The target was the flagellar protein FlgN from a Clostridiaceae bacterium.

Target sequence: MPGDLLAEKLIKALQYEYRTYLEILKIAEKKTDALVKNDAVEVSKITEEEKVMAEQTVKLNQVREQILRSLAEAYDQDYKTLTIEKLKQIVEEPYKNQLGDLQKKMSDLLGKLKTRNGINQKLIENAIRYLDFNIQLLAGPEPAAPTYSKSGTEVSGSSKRSLLDVRY

Starting nanobody, numbered sequentially along the chain: QLQLVESGGGLVQAGGSLRLSCTASGFPANLGWFRQGPGKEREFVASIFVITDSTYYADSVKGRFTISRDNAKNTLYLQMNSLKSEDTAVYYCAASRLVGPTLRDKVDYWGKGTRVTVSS

The predicted pose of the binder on its target:
């Protein structure tokens, strides 16, 4: 059946995404170690690795979305409302079980990554606050300037909307 | 580390056929073949994107060569038919972790190569 072939391709795409996020987690753990050691050269190398992997996740998401659109068409479903839970009701075994396993594994992994990214972000913010405090100590207080409220250029903002925006 | 091991090269008469194999360890996104003829630069032959099984071929081999994969054995194949003397080359298995339509932009891993000689 065309649907079975598409389900198999979706499983492959999800397996590649899972392995990619596993590597991203390992890179994020290396980043924590480098940040704790104040190793700026190593942090810079790791940041470049993160950029490459982030670009990879964008490409893999596009491949997955193309396969999902084809699945929606093959099963006469609306792509905009098609979820992994709905697909599990439509596809046959072994794909139903494989989708459920990948959904759980991916959810667990993205949770770990969110936690690790949060730790790394706090370490970066603390380093910035310490530097700002020392500058104020050396230069003395100066009148507040209302230019400091922009938060749209976060270092961890190489990510999309959210790493935890993966449905089921 | 991803490792690529080729086999299947040899001597074959023009018009003949030969099948190359490459066992890939790891989890590549793209697998393919390059070749280097005497006095020439290494050139792209064929590739496969492992998620969709989409295949791509150099113009010089279209219709004569077929790239394929056996998921269960993690093995890449190149079936070479209607061989010509200009197909004489060392054939290299190549892999990339990057998702994309071709290995031409980036090859992360190379095999050692296997020699194919096409005699007239």
């Amino acid at each position: 059946m065309p649907g079975d072939l598409l389900a198999e391709k979706l499983i492959k795409a999800l397996q590649y995404e899972y392995r990619t996020y596993l590597e991203i987690l390992k890179i994020a753990e290396k980043k924590t170690d480098a940040l704790v050691k104040n190793d700026a050269v190593e942090v810079s190398k790791i940041t470049e690795e993160e950029k490459v992997m982030a670009e990879q996740t964008v490409k893999l998401n596009q491949v997955r979305e193309q396969i999902l659109r084809s699945l929606a068409e093959a099963y006469d479903q609306d792509y905009k409302t098609l979820t992994i839970e709905k697909l599990k009701q439509i596809v046959e075994e072994p794909y139903k079980n494989q989708l459920g396993d990948l959904q759980k594994k991916m959810s667990d992994l993205l949770g770990k990554l969110k936690t690790r990214n949060g730790i790394n972000q706090k370490l970066i913010e603390n380093a910035i606050r310490y530097l700002d405090f020392n500058i104020q100590l050396l230069a003395g207080p100066e009148p507040a300037a209302p230019t400091y409220s922009k938060s749209g250029t976060e270092v961890s903002g190489s990510s999309k909307r959210s790493l935890l925006d993966v449905r089921y | 580390q991803l490792q690529l091991v080729e086999s299947g090269g040899g001597l074959v008469q023009a018009g003949g056929s030969l099948r190359l194999s490459c066992t890939a360890s790891g989890f590549p996104a793209n697998l393919g073949w390059f070749r280097q003829g005497p006095g020439k630069e290494r050139e792209f032959v064929a590739s496969i994107f492992v998620i969709t099984d989409s295949t791509y071929y150099a113009d010089s081999v279209k219709g004569r060569f077929t790239i394929s994969r056996d998921n269960a054995k993690n093995t890449l194949y190149l079936q070479m038919n209607s061989l010509k003397s200009e197909d004489t080359a060392v054939y290299y298995c190549a892999a990339s972790r990057l998702v994309g339509p071709t290995l031409r932009d980036k090859v992360d891993y190379w095999g050692k190569g296997t020699r194919v000689t096409v005699s007239s």

Every structure and binding effect described here was computed rather than measured.

## Design 1: position 99

The mutation was V to L at position 99, and the result was predicted to bind far more loosely than its parent, the starting nanobody. V99 had made a backbone hydrogen bond to target Q56 and rested against Q56, K59 and L60. The leucine variant could not be placed reliably, perhaps because the site had little room for an extra carbon.

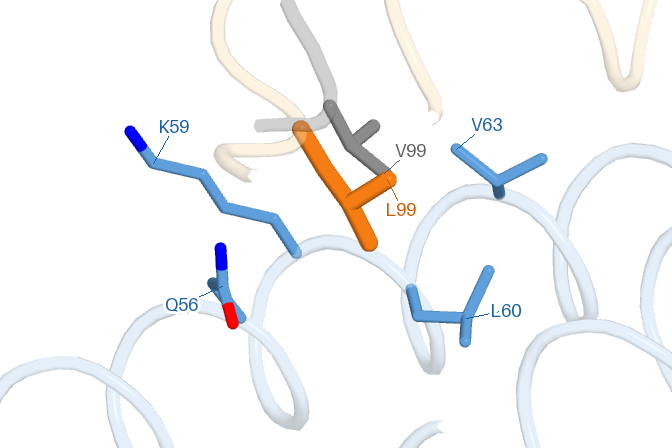
V to L at position 99, with the old side chain gray, the new one orange, and target Q56, K59, L60 and V63 blue. These views use one predicted model apiece and draw its polar contacts as dashes; the text goes by what most predictions agree on, which may be fewer bonds.

## Design 2: position 29

The variant with A to V at position 29 was a stronger predicted binder and became the parent. Both residues lay against target Y16, but the larger valine probably covered the ring better. Elsewhere, binder L98 gained contact with target V52.

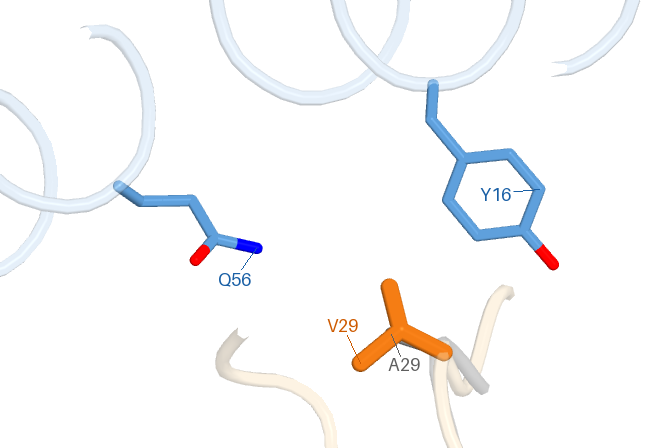
A to V at position 29, with target Y16 and Q56.

## Design 3: positions 27 and 97

For predicted binding, F to Y at position 27 with R to G at position 97 was severely detrimental. F27 had leaned on target Y16 and R19, while R97 had formed a salt bridge with target E23 and a backbone hydrogen bond to Q56. No dependable complex emerged, and neither mutation could be blamed alone.

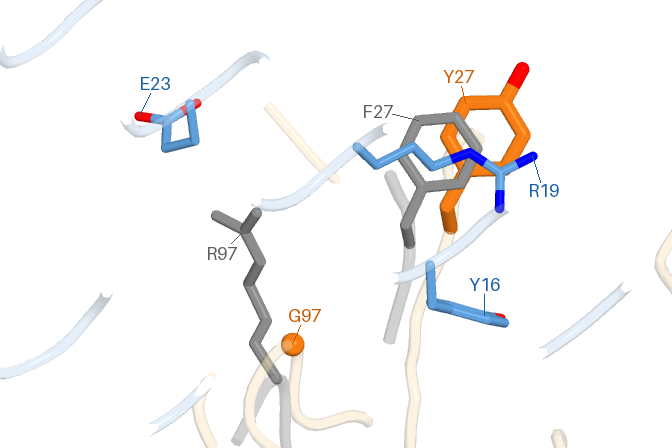
F to Y at position 27 and R to G at position 97, with target Y16, R19 and E23.

## Design 4: position 99

With V to F at position 99, computed binding fell sharply. The parent's valine had fitted against target K59 and L60, with backbone hydrogen bonds to Q56 and K59. Phenylalanine left the binder's placement uncertain, suggesting that hydrophobicity could not make up for excess bulk.

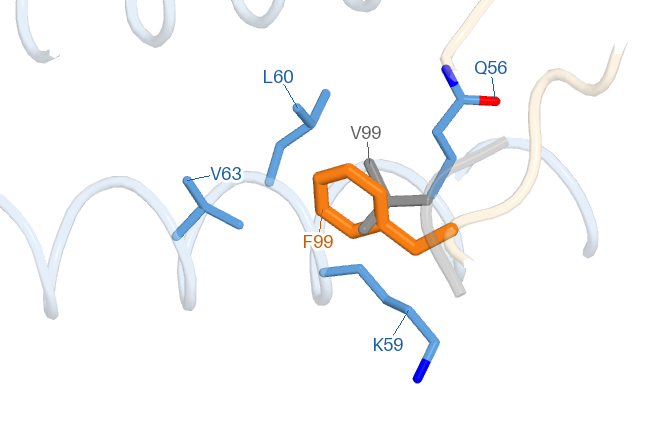
V to F at position 99, with target Q56, K59, L60 and V63.

## Design 5: position 99

Next came V to H at position 99, which gave a far looser binder in the prediction. No credible arrangement replaced valine's contacts with target Q56, K59 and L60. A polar ring was probably a poor substitute for a compact, branched hydrocarbon.

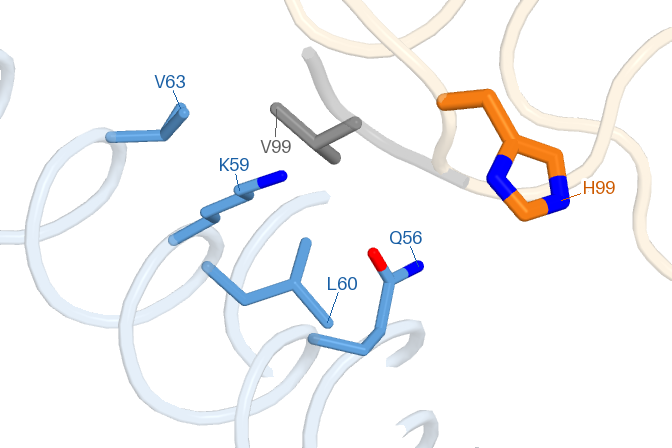
V to H at position 99, laid onto the parent's pose, with target Q56, K59, L60 and V63.

## Design 6: position 27

The variant with S in place of F at position 27 was a weaker modelled binder than the parent. Serine touched target R19 and hydrogen-bonded to it, but gave up phenylalanine's contact with Y16. Binder R97 also lost its backbone bond to target Q56, and binder L98 its contact with target V52. The new hydrogen bond apparently did not repay these losses.

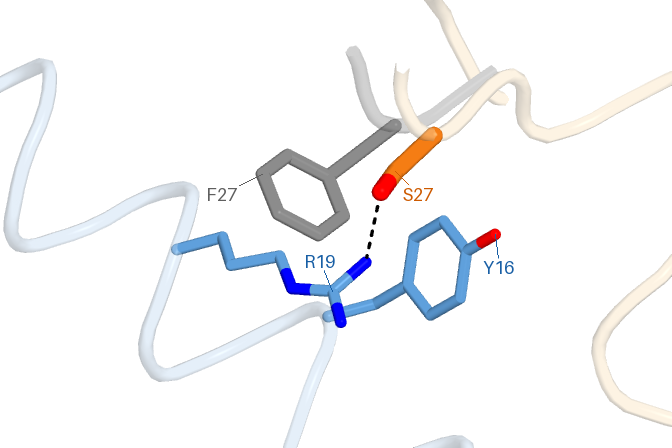
F to S at position 27, with target Y16 and R19.

## Design 7: position 53

As far as predicted binding went, D to S at position 53 was neutral, and the parent was kept. Aspartate had formed a salt bridge with target K12, whereas serine made no lasting contact. The bridge seemed to add little, as often happens when water competes for charged groups.

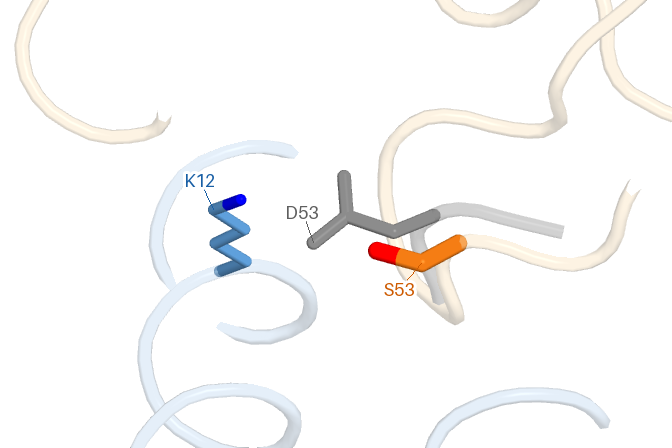
D to S at position 53, with target K12.

## Design 8: positions 53 and 99

With D to I at position 53 and V to S at position 99, expected binding dropped steeply. The old residues had engaged target K12 and target Q56, K59 and L60 respectively, and the variant found no convincing fit. Earlier designs made the loss of valine the likelier cause, but neither mutation was tested alone.

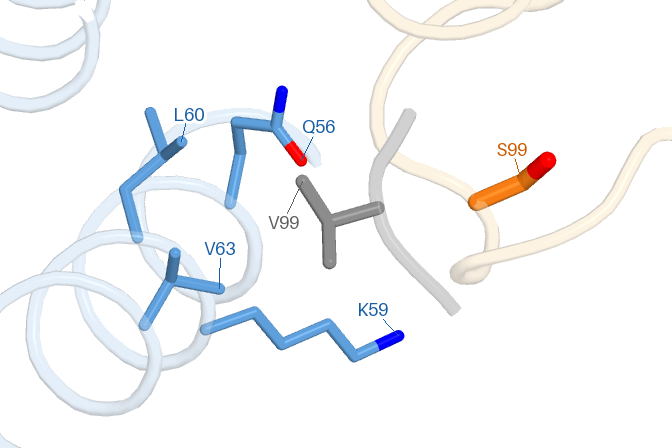
V to S at position 99, laid onto the parent's pose, with target Q56, K59, L60 and V63.

## Design 9: position 98

This design tested L to V at position 98 and was predicted to bind more loosely than the parent. Leucine had reached target V52 and Q56, while valine only grazed Q56. The shorter side chain presumably could not span the gap to the helix.

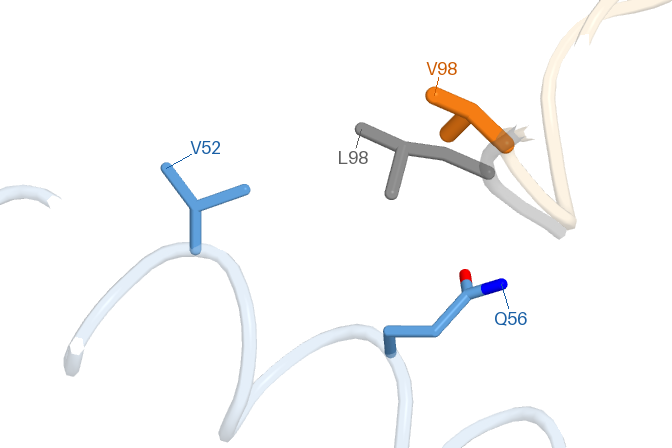
L to V at position 98, with target V52 and Q56.

## Design 10: positions 27 and 50

The variant with F to E at position 27 and V to Y at position 50 was a weaker predicted binder. E27 only brushed target R19, losing the ring's packing there and on Y16. Y50 kept valine's contact with target Y16 and added K12.

Neighboring contacts shifted too. Binder P28 moved its backbone hydrogen bond from target Y16 to R19, and Y16 lost binder V29 but gained a hydrogen bond from binder N30. Lost hydrophobic packing may have outweighed the gains, though the two mutations' effects could not be separated.

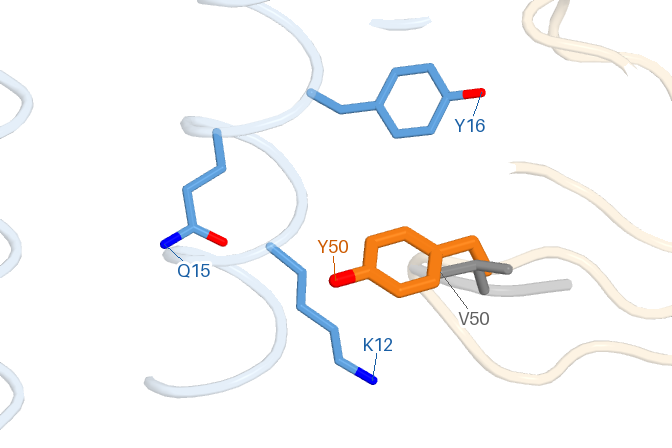
V to Y at position 50, with target K12, Q15 and Y16.

## Design 11: positions 50 and 51

For computed binding, V to Y at position 50 with I to L at position 51 was highly detrimental. V50 had touched target Y16, and I51 had nestled among target A13, Y16 and V63. The variant had no well-defined complex. Since Y50 had been accommodated in design 10, leucine's different branching was a suspect, but an unproven one.

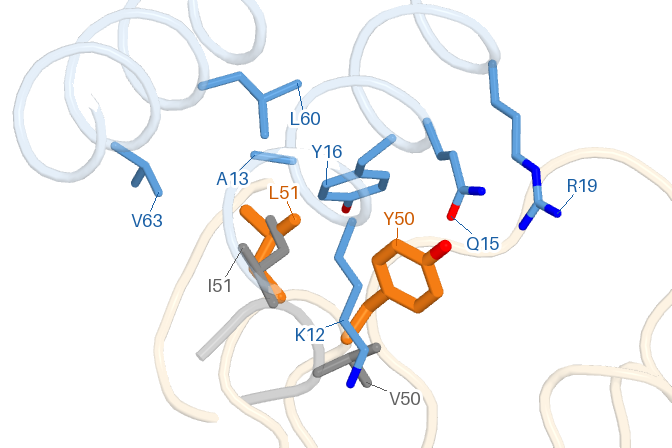
V to Y at position 50 and I to L at position 51, with target residues including A13, Y16 and V63.

## Design 12: position 98

With L to W at position 98, predicted binding went up, and this design became the parent. Tryptophan kept leucine's contacts with target V52 and Q56 and added M53. Its broad ring plausibly buried more of this largely nonpolar patch.

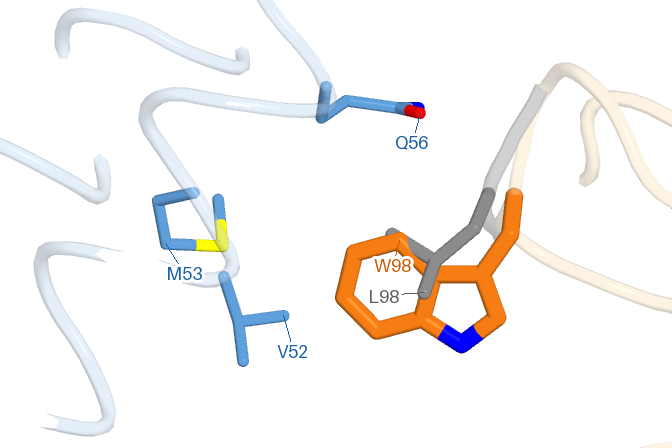
L to W at position 98, with target V52, M53 and Q56.

## Design 13: positions 31 and 100

Pairing L to M at position 31 with G to E at position 100 gave a tighter modelled binder, and both mutations were carried forward. Glycine had scarcely reached target K59, whereas glutamate lay along it and formed a salt bridge. Position 31 made no persistent target contact before or after, and binder V99 lost its packing on target Q56 and its backbone bond to K59. The new charge pair was the likeliest source of the gain, although no design isolated it.

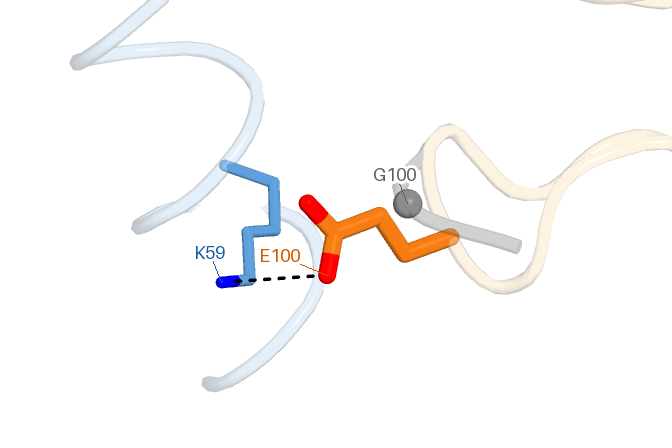
G to E at position 100, with target K59.

## Design 14: position 51

The variant with I to T at position 51 was expected to bind far more weakly than the parent. Isoleucine had bridged target A13, Y16 and V63, and with threonine the binder could not be positioned with confidence. Threonine is also beta-branched, but was probably too small and polar for this hydrophobic site.

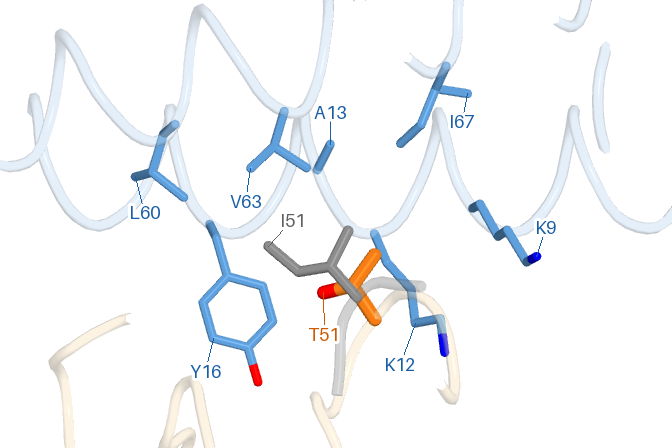
I to T at position 51, laid onto the parent's pose, with target residues including A13, Y16 and V63.

## Design 15: position 98

In the prediction, W to N at position 98 was very harmful to binding. Tryptophan had covered target V52, M53 and Q56, while asparagine yielded no trustworthy complex. A short amide presumably offered neither the reach nor the nonpolar surface.

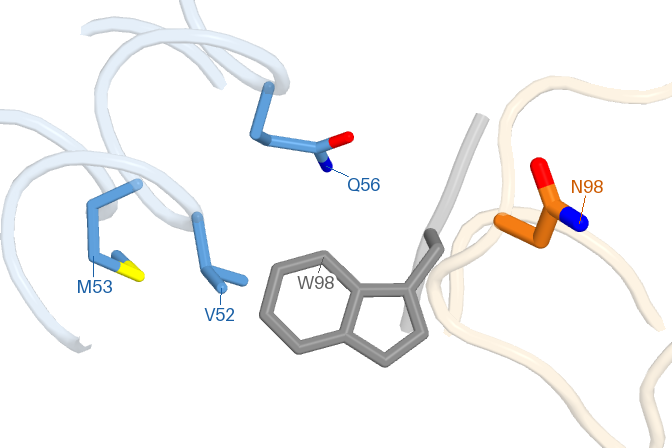
W to N at position 98, laid onto the parent's pose, with target V52, M53 and Q56.

## Design 16: position 49

With F to G at position 49, modelled binding plunged. Phenylalanine had pressed against target V63, and glycine made no stable contact. That loss alone hardly explained so large an effect, so the ring may also have supported the binder's own loop.

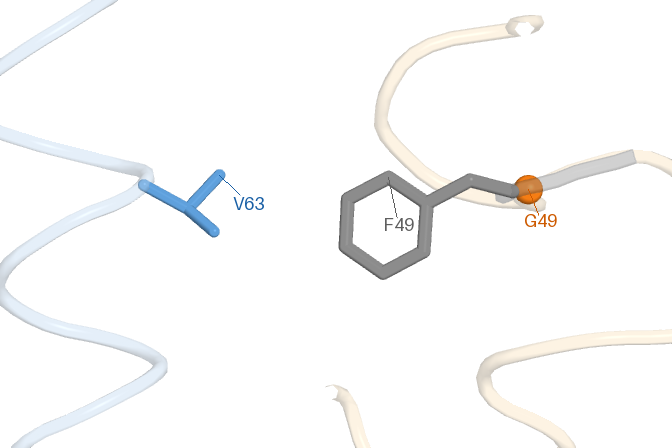
F to G at position 49, with target V63.

## Design 17: position 52

The mutation here was T to S at position 52, and the result was predicted to bind about as tightly as the parent, which was retained. Both residues made a backbone hydrogen bond to target K9, so threonine's methyl group appeared dispensable.

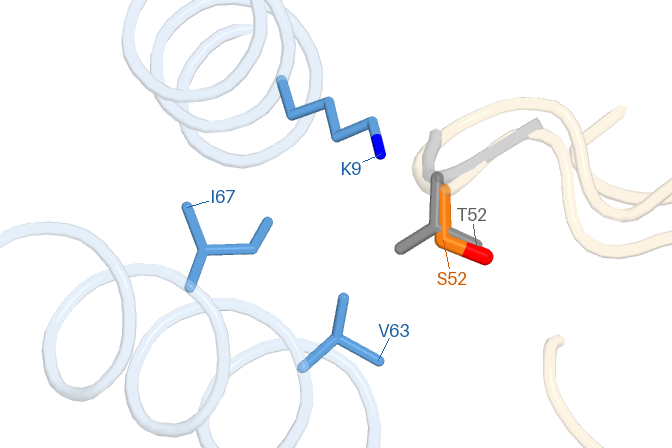
T to S at position 52, with target K9, V63 and I67.

## Design 18: position 98

The variant with W to R at position 98 was a much weaker computed binder. Arginine merely skimmed target V52 and Q56 and lost tryptophan's contact with M53. Length alone seemed insufficient when the side chain was flexible and charged.

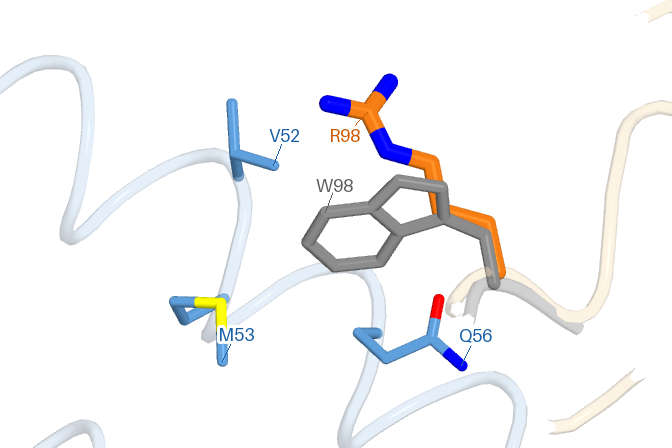
W to R at position 98, with target V52, M53 and Q56.

## The final design and what the predictions favored

Design 13 was the best overall, with far stronger predicted binding than the start and a confidently modelled interface. It carried A to V at position 29, L to M at position 31, L to W at position 98 and G to E at position 100.

Final sequence: QLQLVESGGGLVQAGGSLRLSCTASGFPVNMGWFRQGPGKEREFVASIFVITDSTYYADSVKGRFTISRDNAKNTLYLQMNSLKSEDTAVYYCAASRWVEPTLRDKVDYWGKGTRVTVSS

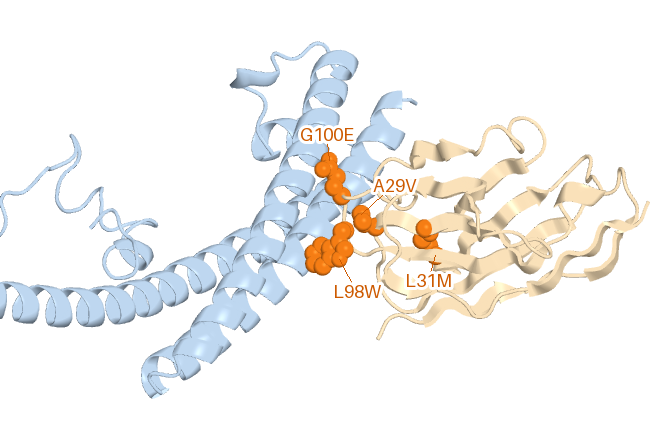
The final complex, with the target pale blue, the binder pale orange, and side chains that differ from the start as orange spheres.

The predictions favored hydrophobic side chains fitted to two helical stretches of FlgN. Around target Y16, they preferred aromatic F27 and branched V29 on the binder, alongside V50. Binder I51 linked target A13 and Y16 to V63, where binder F49 supplied a ring. Along the second stretch, the binder did best with a large aromatic at position 98 over target V52, M53 and Q56, a compact valine at 99 against target K59 and L60, and probably an acidic residue at 100 to pair with K59.

Binder positions 52 and 53 each tolerated serine. The predictions argued against enlarging position 99, placing short or charged residues at 98, making 51 smaller and polar, or removing the rings at 27 and 49.